The antibody covered a patch of the archaeal small ribosomal subunit protein eS6 where short helices, an acidic strand and neighboring loops place hydrophobic side chains among charged ones. All structures and binding changes here were computed predictions, not laboratory measurements.

Target sequence: MSANSRSRCNMAEFKTIISDPKSRKAFNHALSESDSSALIGRSIGDEIDGIFVNLPGYRLQITGGSDGSGVPMRPGLPGGRRQRMLLSHSTGFRPQRPGQRKRKMVRGQDLGPEVSQLNLKIIEYGPKPVEELLGAEG

Starting antibody Fv: VH: QVQLVQSGAEVKKPGASVKVSCKAFGYTSTDYYIHWVRQAPGQGLEWVGWINMKNGNTNYAQKFQGRVTMTRDTSISTAYMELSRLRSDDTAVYYCARQPFGTARFDIWGQGTMVTVSS VL: DIQMTQSPSSVSASVGDRVTIACRASESVGLFLNWYQQRPGKAPQLLIYAAIILYSGVPSRFSGSGSGTDFTLTINSLQPEDFATYYCQQYDINSITFGGGTKLEIK

Backbone model:
């Protein structure tokens, strides 16, 4: 079988949201299966080369993400699985009473195949402007 | 300075096996792949496969499936490639090359190991 | 597998010349194209990655261009140390192929 794994076989692609701190804009870019597979096993905080998001010469940092059901990844939580966690004052929970806690579904910091959205931040810039490479703000 | 140093030249008879080593110097992280690439005399470069130094997973070019085994020993930062049932057309220089995680390129290459297969 | 075709297979040139080397992929590889230089008896060395980005320490007389299927390596003002064989490489973690090489010889 002559397999071209870039965009082949109806495979799910990660949807990335790329934050540009310099311009304060965000951009969208869908990853191919091949590019997505190269990122499996990375974690929140890790750096990647921009080639994987069509930003040659850039470097980016993984800042977060969510799975297909909207469950967010949590920095500092090992692994890539969902779990319920008892939260007191954190993202997605505002206590109605002092000391109130509530269980919320979160996902570990490690990027697994079930992630559908990946949040990236530009940390080093390449030779061409982001808008030229990715188009207008999405 | 990161450096890959390979084991010395080998002369083998057809049907034998050879095991080539590739030791990394100058860093201790396991966040990289070691690729093996061979070059027959006077010929171009041919990819053999890779090993993930962090978890030991491998991926072999179809041509080498069933004859190649790649392993690693992270305690000494060393990757190995073993090629079995050698034939004369396996005569080549075998290179190891590093691909750091998060990149799509081979940034550091070993010096190469000549494997000669002759009767 | 994606086939990578380089042309020409060899070229003769003089110090100071401008040389271009072409690489064509049998199907689109986007920007996943690297260039390596190999001197006789030595391992390949990375020159250009992501089709256009100069690797650290590589002289600015080297440049890469192209995307998709057609790529070019350009050497401006050849130096004696540039006489070597040049390889393009498409990158996919599941399948890696090299071009056949272009030997650059001194005239």
């Amino acid at each position: 079988m002559s397999a071209n794994s870039r965009s082949r076989c109806n495979m799910a692609e990660f949807k990335t949201i790329i934050s540009d701190p310099k311009s304060r804009k965000a951009f969208n870019h869908a990853l191919s299966e091949s590019d997505s597979s190269a990122l499996i096993g990375r974690s929140i905080g890790d750096e990647i080369d921009g080639i994987f998001v069509n930003l040659p010469g850039y470097r980016l940092q993984i800042t977060g993400g969510s799975d297909g059901s909207g469950v967010p990844m949590r920095p500092g939580l090992p692994g890539g699985r969902r779990q319920r966690m008892l939260l007191s004052h954190s993202t997605g929970f505002r206590p109605q009473r002092p000391g109130q806690r509530k269980r919320k579904m979160v996902r570990g910091q490690d990027l697994g195949p079930e992630v559908s959205q990946l949040n990236l931040k530009i940390i080093e810039y390449g030779p061409k402007p982001v808008e030229e490479l990715l188009g207008a703000e999405g | 300075q990161v450096q890959l140093v390979q084991s010395g030249a080998e002369v083998k008879k057809p049907g034998a096996s050879v095991k080539v080593s590739c030791k990394a110097f100058g860093y201790t992280s396991t966040d990289y792949y070691i690729h093996w690439v061979r070059q027959a005399p006077g010929q171009g470069l041919e990819w053999v496969g890779w090993i993930n130094m962090k978890n030991g997973n491998t991926n072999y070019a179809q041509k080498f499936q069933g004859r190649v085994t790649m392993t690693r020993d992270t305690s000494i930062s060393t990757a190995y490639m073993e090629l079995s049932r050698l034939r004369s057309d396996d005569t080549a220089v075998y290179y190891c090359a590093r691909q750091p995680f998060g990149t799509a390129r081979f940034d550091i290459w070993g010096q190469g190991t000549m494997v000669t297969v002759s009767s | 597998d994606i086939q990578m075709t380089q042309s020409p297979s060899s070229v003769s040139a003089s110090v100071g010349d401008r040389v271009t080397i072409a690489c064509r992929a049998s199907e689109s590889v986007g920007l996943f194209l690297n260039w390596y230089q190999q001197r006789p008896g030595k391992a390949p060395q990375l020159l250009i990655y992501a089709a256009i980005i100069l690797y650290s320490g590589v002289p600015s007389r080297f440049s890469g261009s192209g995307s998709g299927t057609d790529f070019t390596l350009t050497i401006n003002s050849l130096q004696p140390e540039d006489f070597a064989t040049y390889y393009c490489q498409q990158y996919d973690i599941n399948s890696i192929t090299f071009g056949g090489g272009t030997k650059l010889e001194i005239k």

Numbering runs sequentially along each chain, not by an antibody scheme. In the starting model, the heavy chain's third binding loop, CDR-H3, lay against target Arg42 and the strand residue Asp49. The light-chain loops covered target Ile51, Phe52 and Pro56. Each round edited the best design so far and was compared with it.

Round 1 made heavy-chain Phe101Leu in CDR-H3, where the phenylalanine had rested on target Arg42. The calculation favored the edit, and it was kept. Leucine held the same contact, while heavy-chain Lys54 gained a hydrogen bond to the backbone of target Gly41. The smaller side chain may have let the neighboring loop settle against the target.

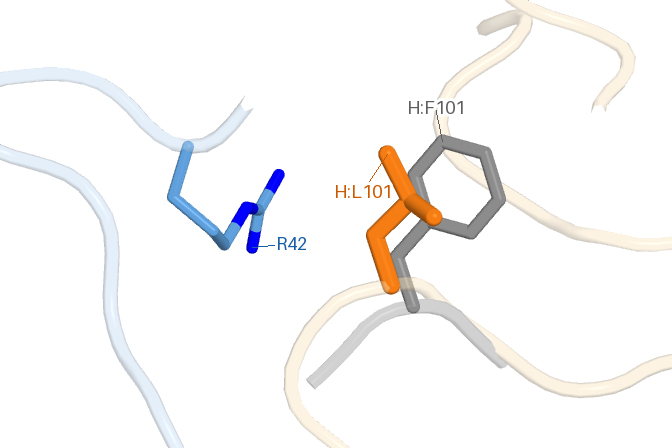
Heavy-chain Phe101Leu beside target Arg42, with the old side chain in gray, the new one in orange and the target in blue. Throughout, dashed lines are the polar contacts of just the one model drawn; only those that persist from model to model count as bonds in the text.

Round 2 tried light-chain Phe32Leu in CDR-L1, replacing a ring that touched target Asp35, Ile51 and Phe52. It was strongly disfavored and was dropped. The antibody could no longer be placed reliably, suggesting that this version of the loop depended on the ring's broad contact.

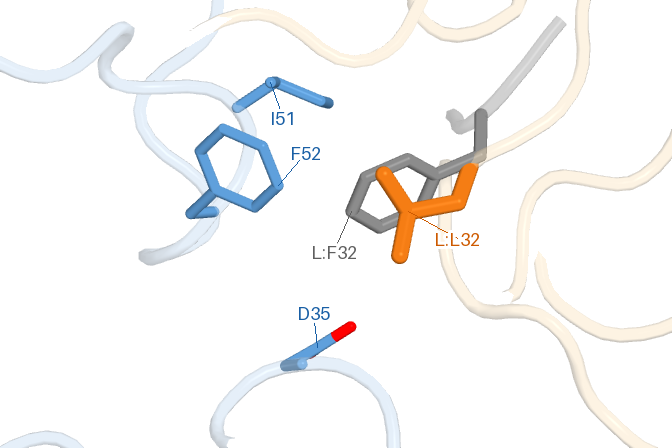
Light-chain Phe32Leu with target Asp35, Ile51 and Phe52.

Round 3 combined heavy-chain Lys54Asn + Asn59His + Leu101Asp with light-chain Ile93Ser. The lysine had bonded to target Gly41, the leucine and isoleucine had touched target Arg42 and Ala38 respectively, and the asparagine had no regular partner. The calculation strongly disfavored the set, which was discarded. No dependable binding arrangement emerged. Making two hydrophobic contacts polar may have hurt, but no single edit could be blamed.

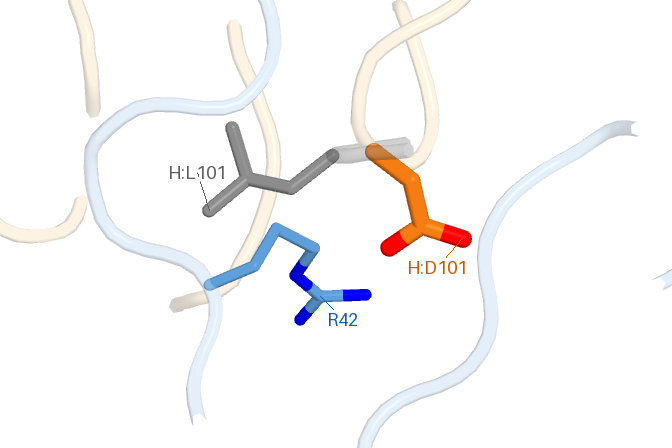
Heavy-chain Leu101Asp, overlaid on the earlier pose, beside target Arg42.

Round 4 paired heavy-chain Leu101Pro with light-chain Gly30Lys. The leucine had lain against target Arg42, while the CDR-L1 glycine made no lasting contact. The pair was favored and carried forward. The antibody shifted, with proline still on Arg42 and the new lysine forming a salt bridge to target Asp35. Heavy-chain Lys54 lost its hydrogen bond and came near the like-charged target Arg42, a cost that the new bridge plausibly outweighed.

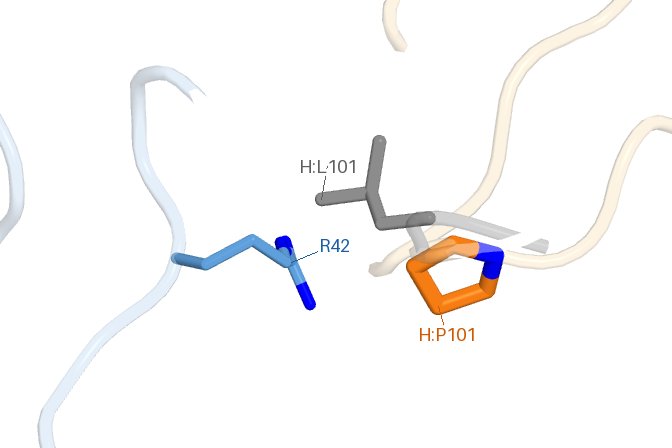
Heavy-chain Leu101Pro beside target Arg42.

In round 5, light-chain Tyr91Phe removed a hydroxyl from a CDR-L3 residue with no consistent target contact. The calculation favored it, so it joined the best design so far. The phenylalanine had no consistent contact either, and heavy-chain Asp31 now approached the similarly charged target Asp46. The contacts did not explain the gain.

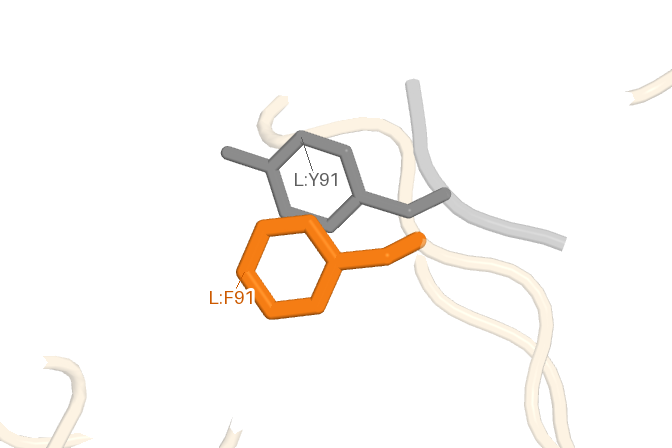
Light-chain Tyr91Phe, with no target residue close enough to draw.

Round 6 made light-chain Lys30Ser at the salt bridge to target Asp35. This was disfavored, and lysine stayed. Serine, short and uncharged, found no stable partner, which supported the idea that the bridge had contributed in round 4.

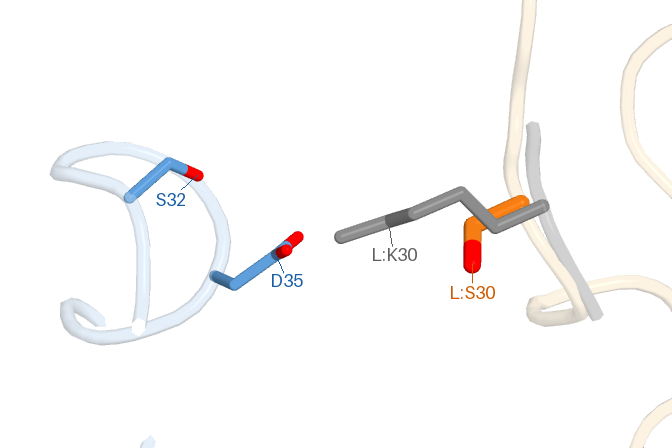
Light-chain Lys30Ser with target Ser32 and Asp35.

Round 7 tested light-chain Leu31His + Phe32Leu. The old leucine had touched target Ile51 and Pro56, and the ring had covered target Asp35, Ile51 and Phe52. The calculation showed no real preference, and the pair was not kept. Histidine hydrogen-bonded to target Asn54 and rested on Pro56, while the new leucine reached only Ile51. Heavy-chain Ala104 gained contact with target Phe52, and light-chain Ala50 and Ile52 with target Pro56 and Lys128. These contacts, or the edits kept since round 2, may explain why losing the ring was now tolerated.

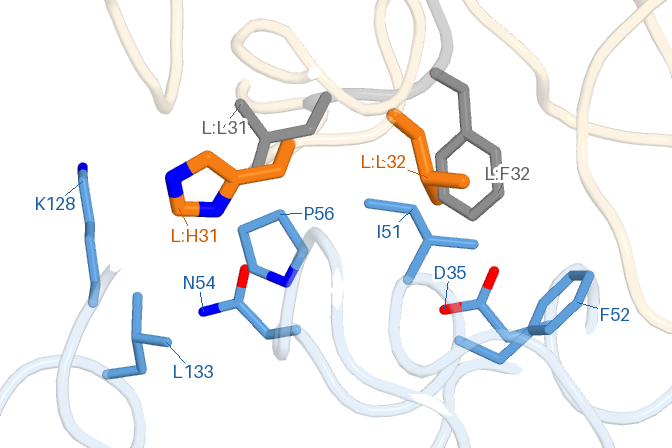
Light-chain Leu31His + Phe32Leu among target Asp35, Ile51, Phe52, Asn54 and Pro56.

Round 8 introduced light-chain Ile53Tyr in CDR-L2, where isoleucine had nestled against target loop residues Pro56, Gly57 and Pro127. Strongly disfavored by the calculation, the edit was dropped. Tyrosine still touched the first two and hydrogen-bonded to the Pro56 backbone, but lost Pro127. Light-chain Asp92 also gained a hydrogen bond to target Ser34. The fit of a compact, branched side chain apparently mattered more than the added bonds.

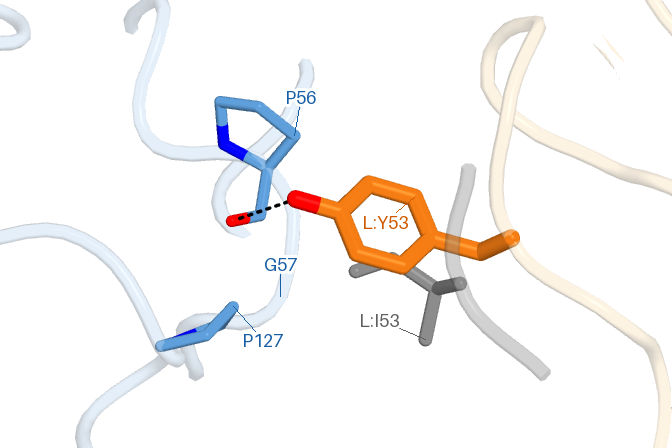
Light-chain Ile53Tyr with target Pro56, Gly57 and Pro127.

Round 9 joined heavy-chain Arg105His to light-chain Phe32Asn. The arginine had formed a salt bridge with target Asp49, and the ring had lain across target Asp35, Ile51 and Phe52. The pair was heavily disfavored and set aside. The prediction gave no trustworthy placement, perhaps because contacts on both chains were disturbed at once.

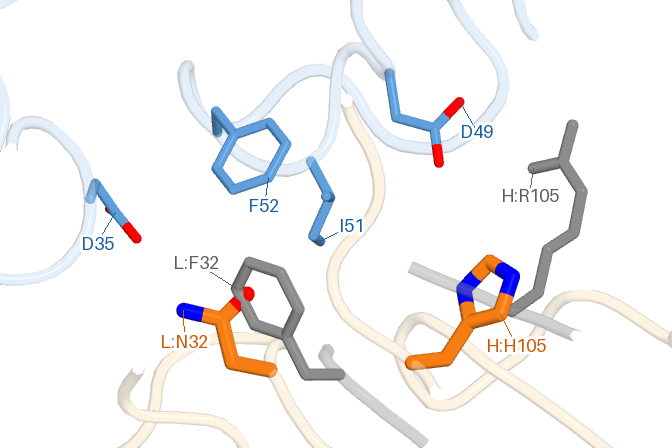
Light-chain Phe32Asn and heavy-chain Arg105His with target Asp35, Asp49, Ile51 and Phe52.

Round 10 made heavy-chain Gly102Leu, at a residue whose backbone hydrogen-bonded to that of target Asp49. The calculation disfavored it, so glycine remained. Leucine preserved the bond and added contacts with target Arg42, Glu47 and Ile48, but heavy-chain Asp31 lost both its salt bridge to target Arg42 and its proximity to Asp46. The extra bulk may have crowded the strand.

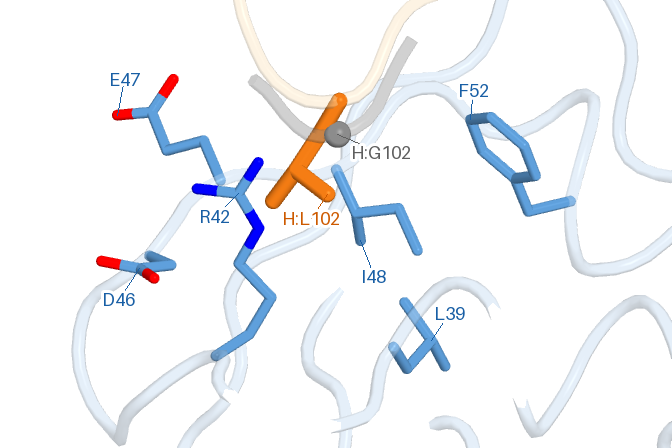
Heavy-chain Gly102Leu near target Arg42, Asp46, Glu47 and Ile48.

Round 11 tried light-chain Leu31Tyr + Phe32Val, at the two residues covering target Asp35, Ile51, Phe52 and Pro56. The result was essentially a tie, and neither edit was adopted. Tyrosine spread over target Asn54, Pro56, Lys128 and Leu133, while valine touched only Ile51. The gains elsewhere matched those of round 7, again suggesting that surrounding contacts could offset a smaller side chain at light-chain position 32.

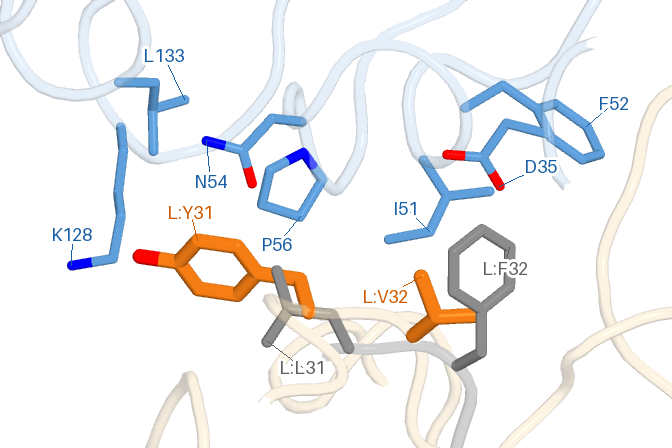
Light-chain Leu31Tyr + Phe32Val among target Ile51, Asn54, Pro56, Lys128 and Leu133.

Round 12 combined heavy-chain Gly102Arg + Thr103Lys + Ala104Ile with light-chain Ala50Phe. The glycine and threonine had engaged target Asp49, the heavy-chain alanine had grazed target Asp49, Ile51 and Phe52, and the light-chain alanine had touched Ile51. The calculation disfavored this by a wide margin, and it was discarded. The antibody's position became uncertain, possibly because four larger side chains could not fit so near the target.

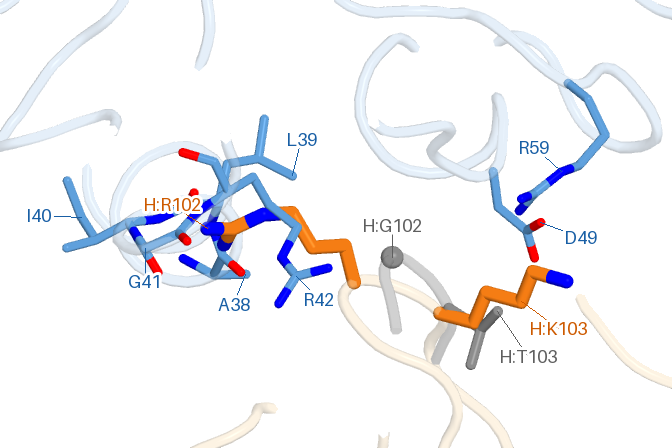
Heavy-chain Gly102Arg + Thr103Lys, overlaid on the earlier pose, near target Ala38, Gly41, Arg42 and Asp49.

Round 13 made heavy-chain Asp31Glu + Gly102Ala. The CDR-H1 aspartate had paired with target Arg42 while lying near Asp46, and the glycine had bonded to the target Asp49 backbone. Neither favored nor disfavored, the pair was left behind. Glutamate made no persistent contact, while alanine kept the backbone bond and touched target Ile48. Either the salt bridge mattered little, or the added packing and reduced repulsion balanced its loss.

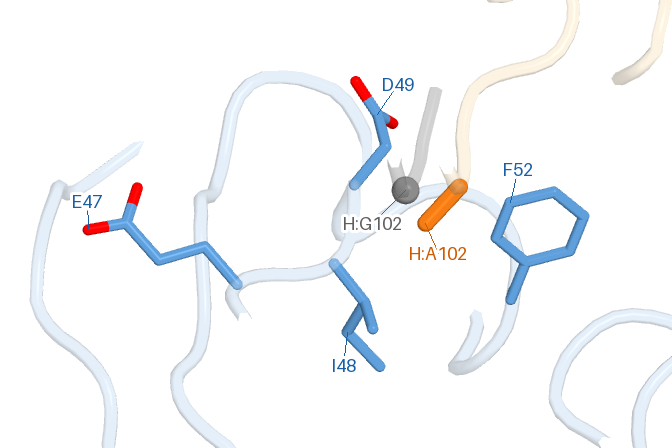
Heavy-chain Gly102Ala with target Glu47, Ile48, Asp49 and Phe52.

Round 14 brought together heavy-chain Asn57Glu and light-chain Val29Ile + Phe32Tyr + Asn94Ser. The phenylalanine had covered target Asp35, Ile51 and Phe52, light-chain Asn94 had brushed target Ser37, and the others had no regular partners. The set was disfavored and not retained. Tyrosine kept the ring's contacts and added a hydrogen bond to target Asp35, while the other new residues made no lasting contact. The contacts offered no clear cause.

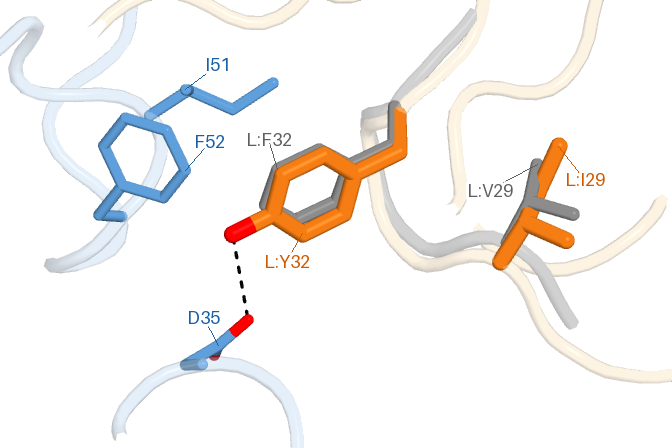
Light-chain Val29Ile + Phe32Tyr with target Asp35, Ile51 and Phe52.

Round 15 combined heavy-chain Gln99Leu + Pro101Leu + Arg105Tyr with light-chain Phe32His. The glutamine had no consistent contact, the proline had skimmed target Arg42 and Glu47, the arginine had bridged to target Asp49, and the ring had covered target Asp35, Ile51 and Phe52. The calculation favored the set, and all four edits were kept.

The antibody shifted again. Heavy-chain Leu101 lay against target Gly41 and Arg42, heavy-chain Lys54 regained its bond to target Gly41, and heavy-chain Ala104 met target Phe52. Light-chain His32 touched target Ile51 and hydrogen-bonded to Asp35. Heavy-chain Leu99 found no partner, and heavy-chain Tyr105 only grazed target Asp49. Heavy-chain Thr103 left target Asp49, and light-chain Leu31 left target Ile51. A better fit around target Gly41 may have outweighed these losses, though no edit could be credited alone.

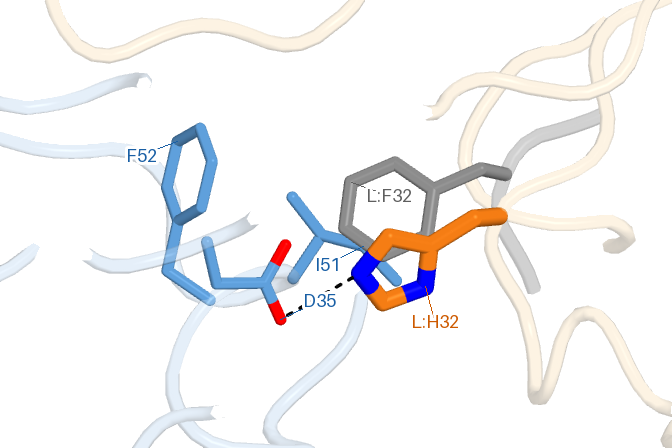
Light-chain Phe32His with target Asp35, Ile51 and Phe52.

This design was the best overall, strongly favored over the start and with a confidently predicted interface. It carried heavy-chain Gln99Leu + Phe101Leu + Arg105Tyr and light-chain Gly30Lys + Phe32His + Tyr91Phe.

Final antibody Fv: VH: QVQLVQSGAEVKKPGASVKVSCKAFGYTSTDYYIHWVRQAPGQGLEWVGWINMKNGNTNYAQKFQGRVTMTRDTSISTAYMELSRLRSDDTAVYYCARLPLGTAYFDIWGQGTMVTVSS VL: DIQMTQSPSSVSASVGDRVTIACRASESVKLHLNWYQQRPGKAPQLLIYAAIILYSGVPSRFSGSGSGTDFTLTINSLQPEDFATYYCQQFDINSITFGGGTKLEIK

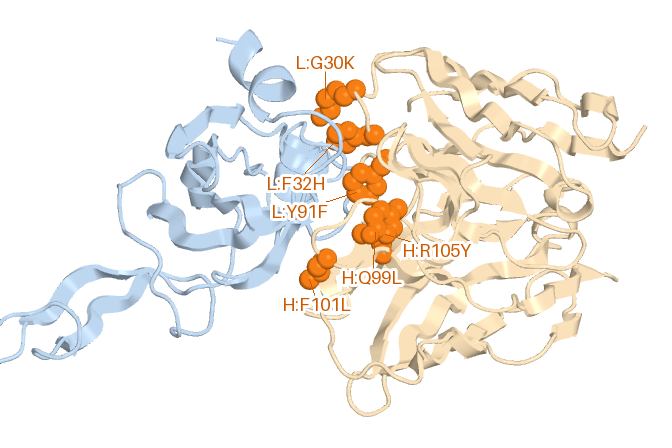
The final complex, with the target in pale blue, the antibody in pale orange and side chains that differ from the start as orange spheres.

On the light chain, the predictions favored a positive charge at position 30 facing target Asp35, a compact hydrophobic residue at 53 against target Pro56 and Pro127, and phenylalanine over tyrosine at 91. Light-chain position 32 suited phenylalanine or histidine spanning target Asp35 and Ile51. Aliphatic residues there broke even only in a later design, alongside a ring at light-chain 31.

On the heavy chain, they favored leucine over phenylalanine at 101 against target Arg42, and a small residue at 102 bonding to the target Asp49 backbone. The salt bridge from heavy-chain 105 was dispensable in one combination. The predictions argued against added bulk at heavy-chain 102 beyond alanine, tyrosine at light-chain 53, and making several hydrophobic contacts polar at once. An extra hydrogen bond alone did not ensure better predicted binding.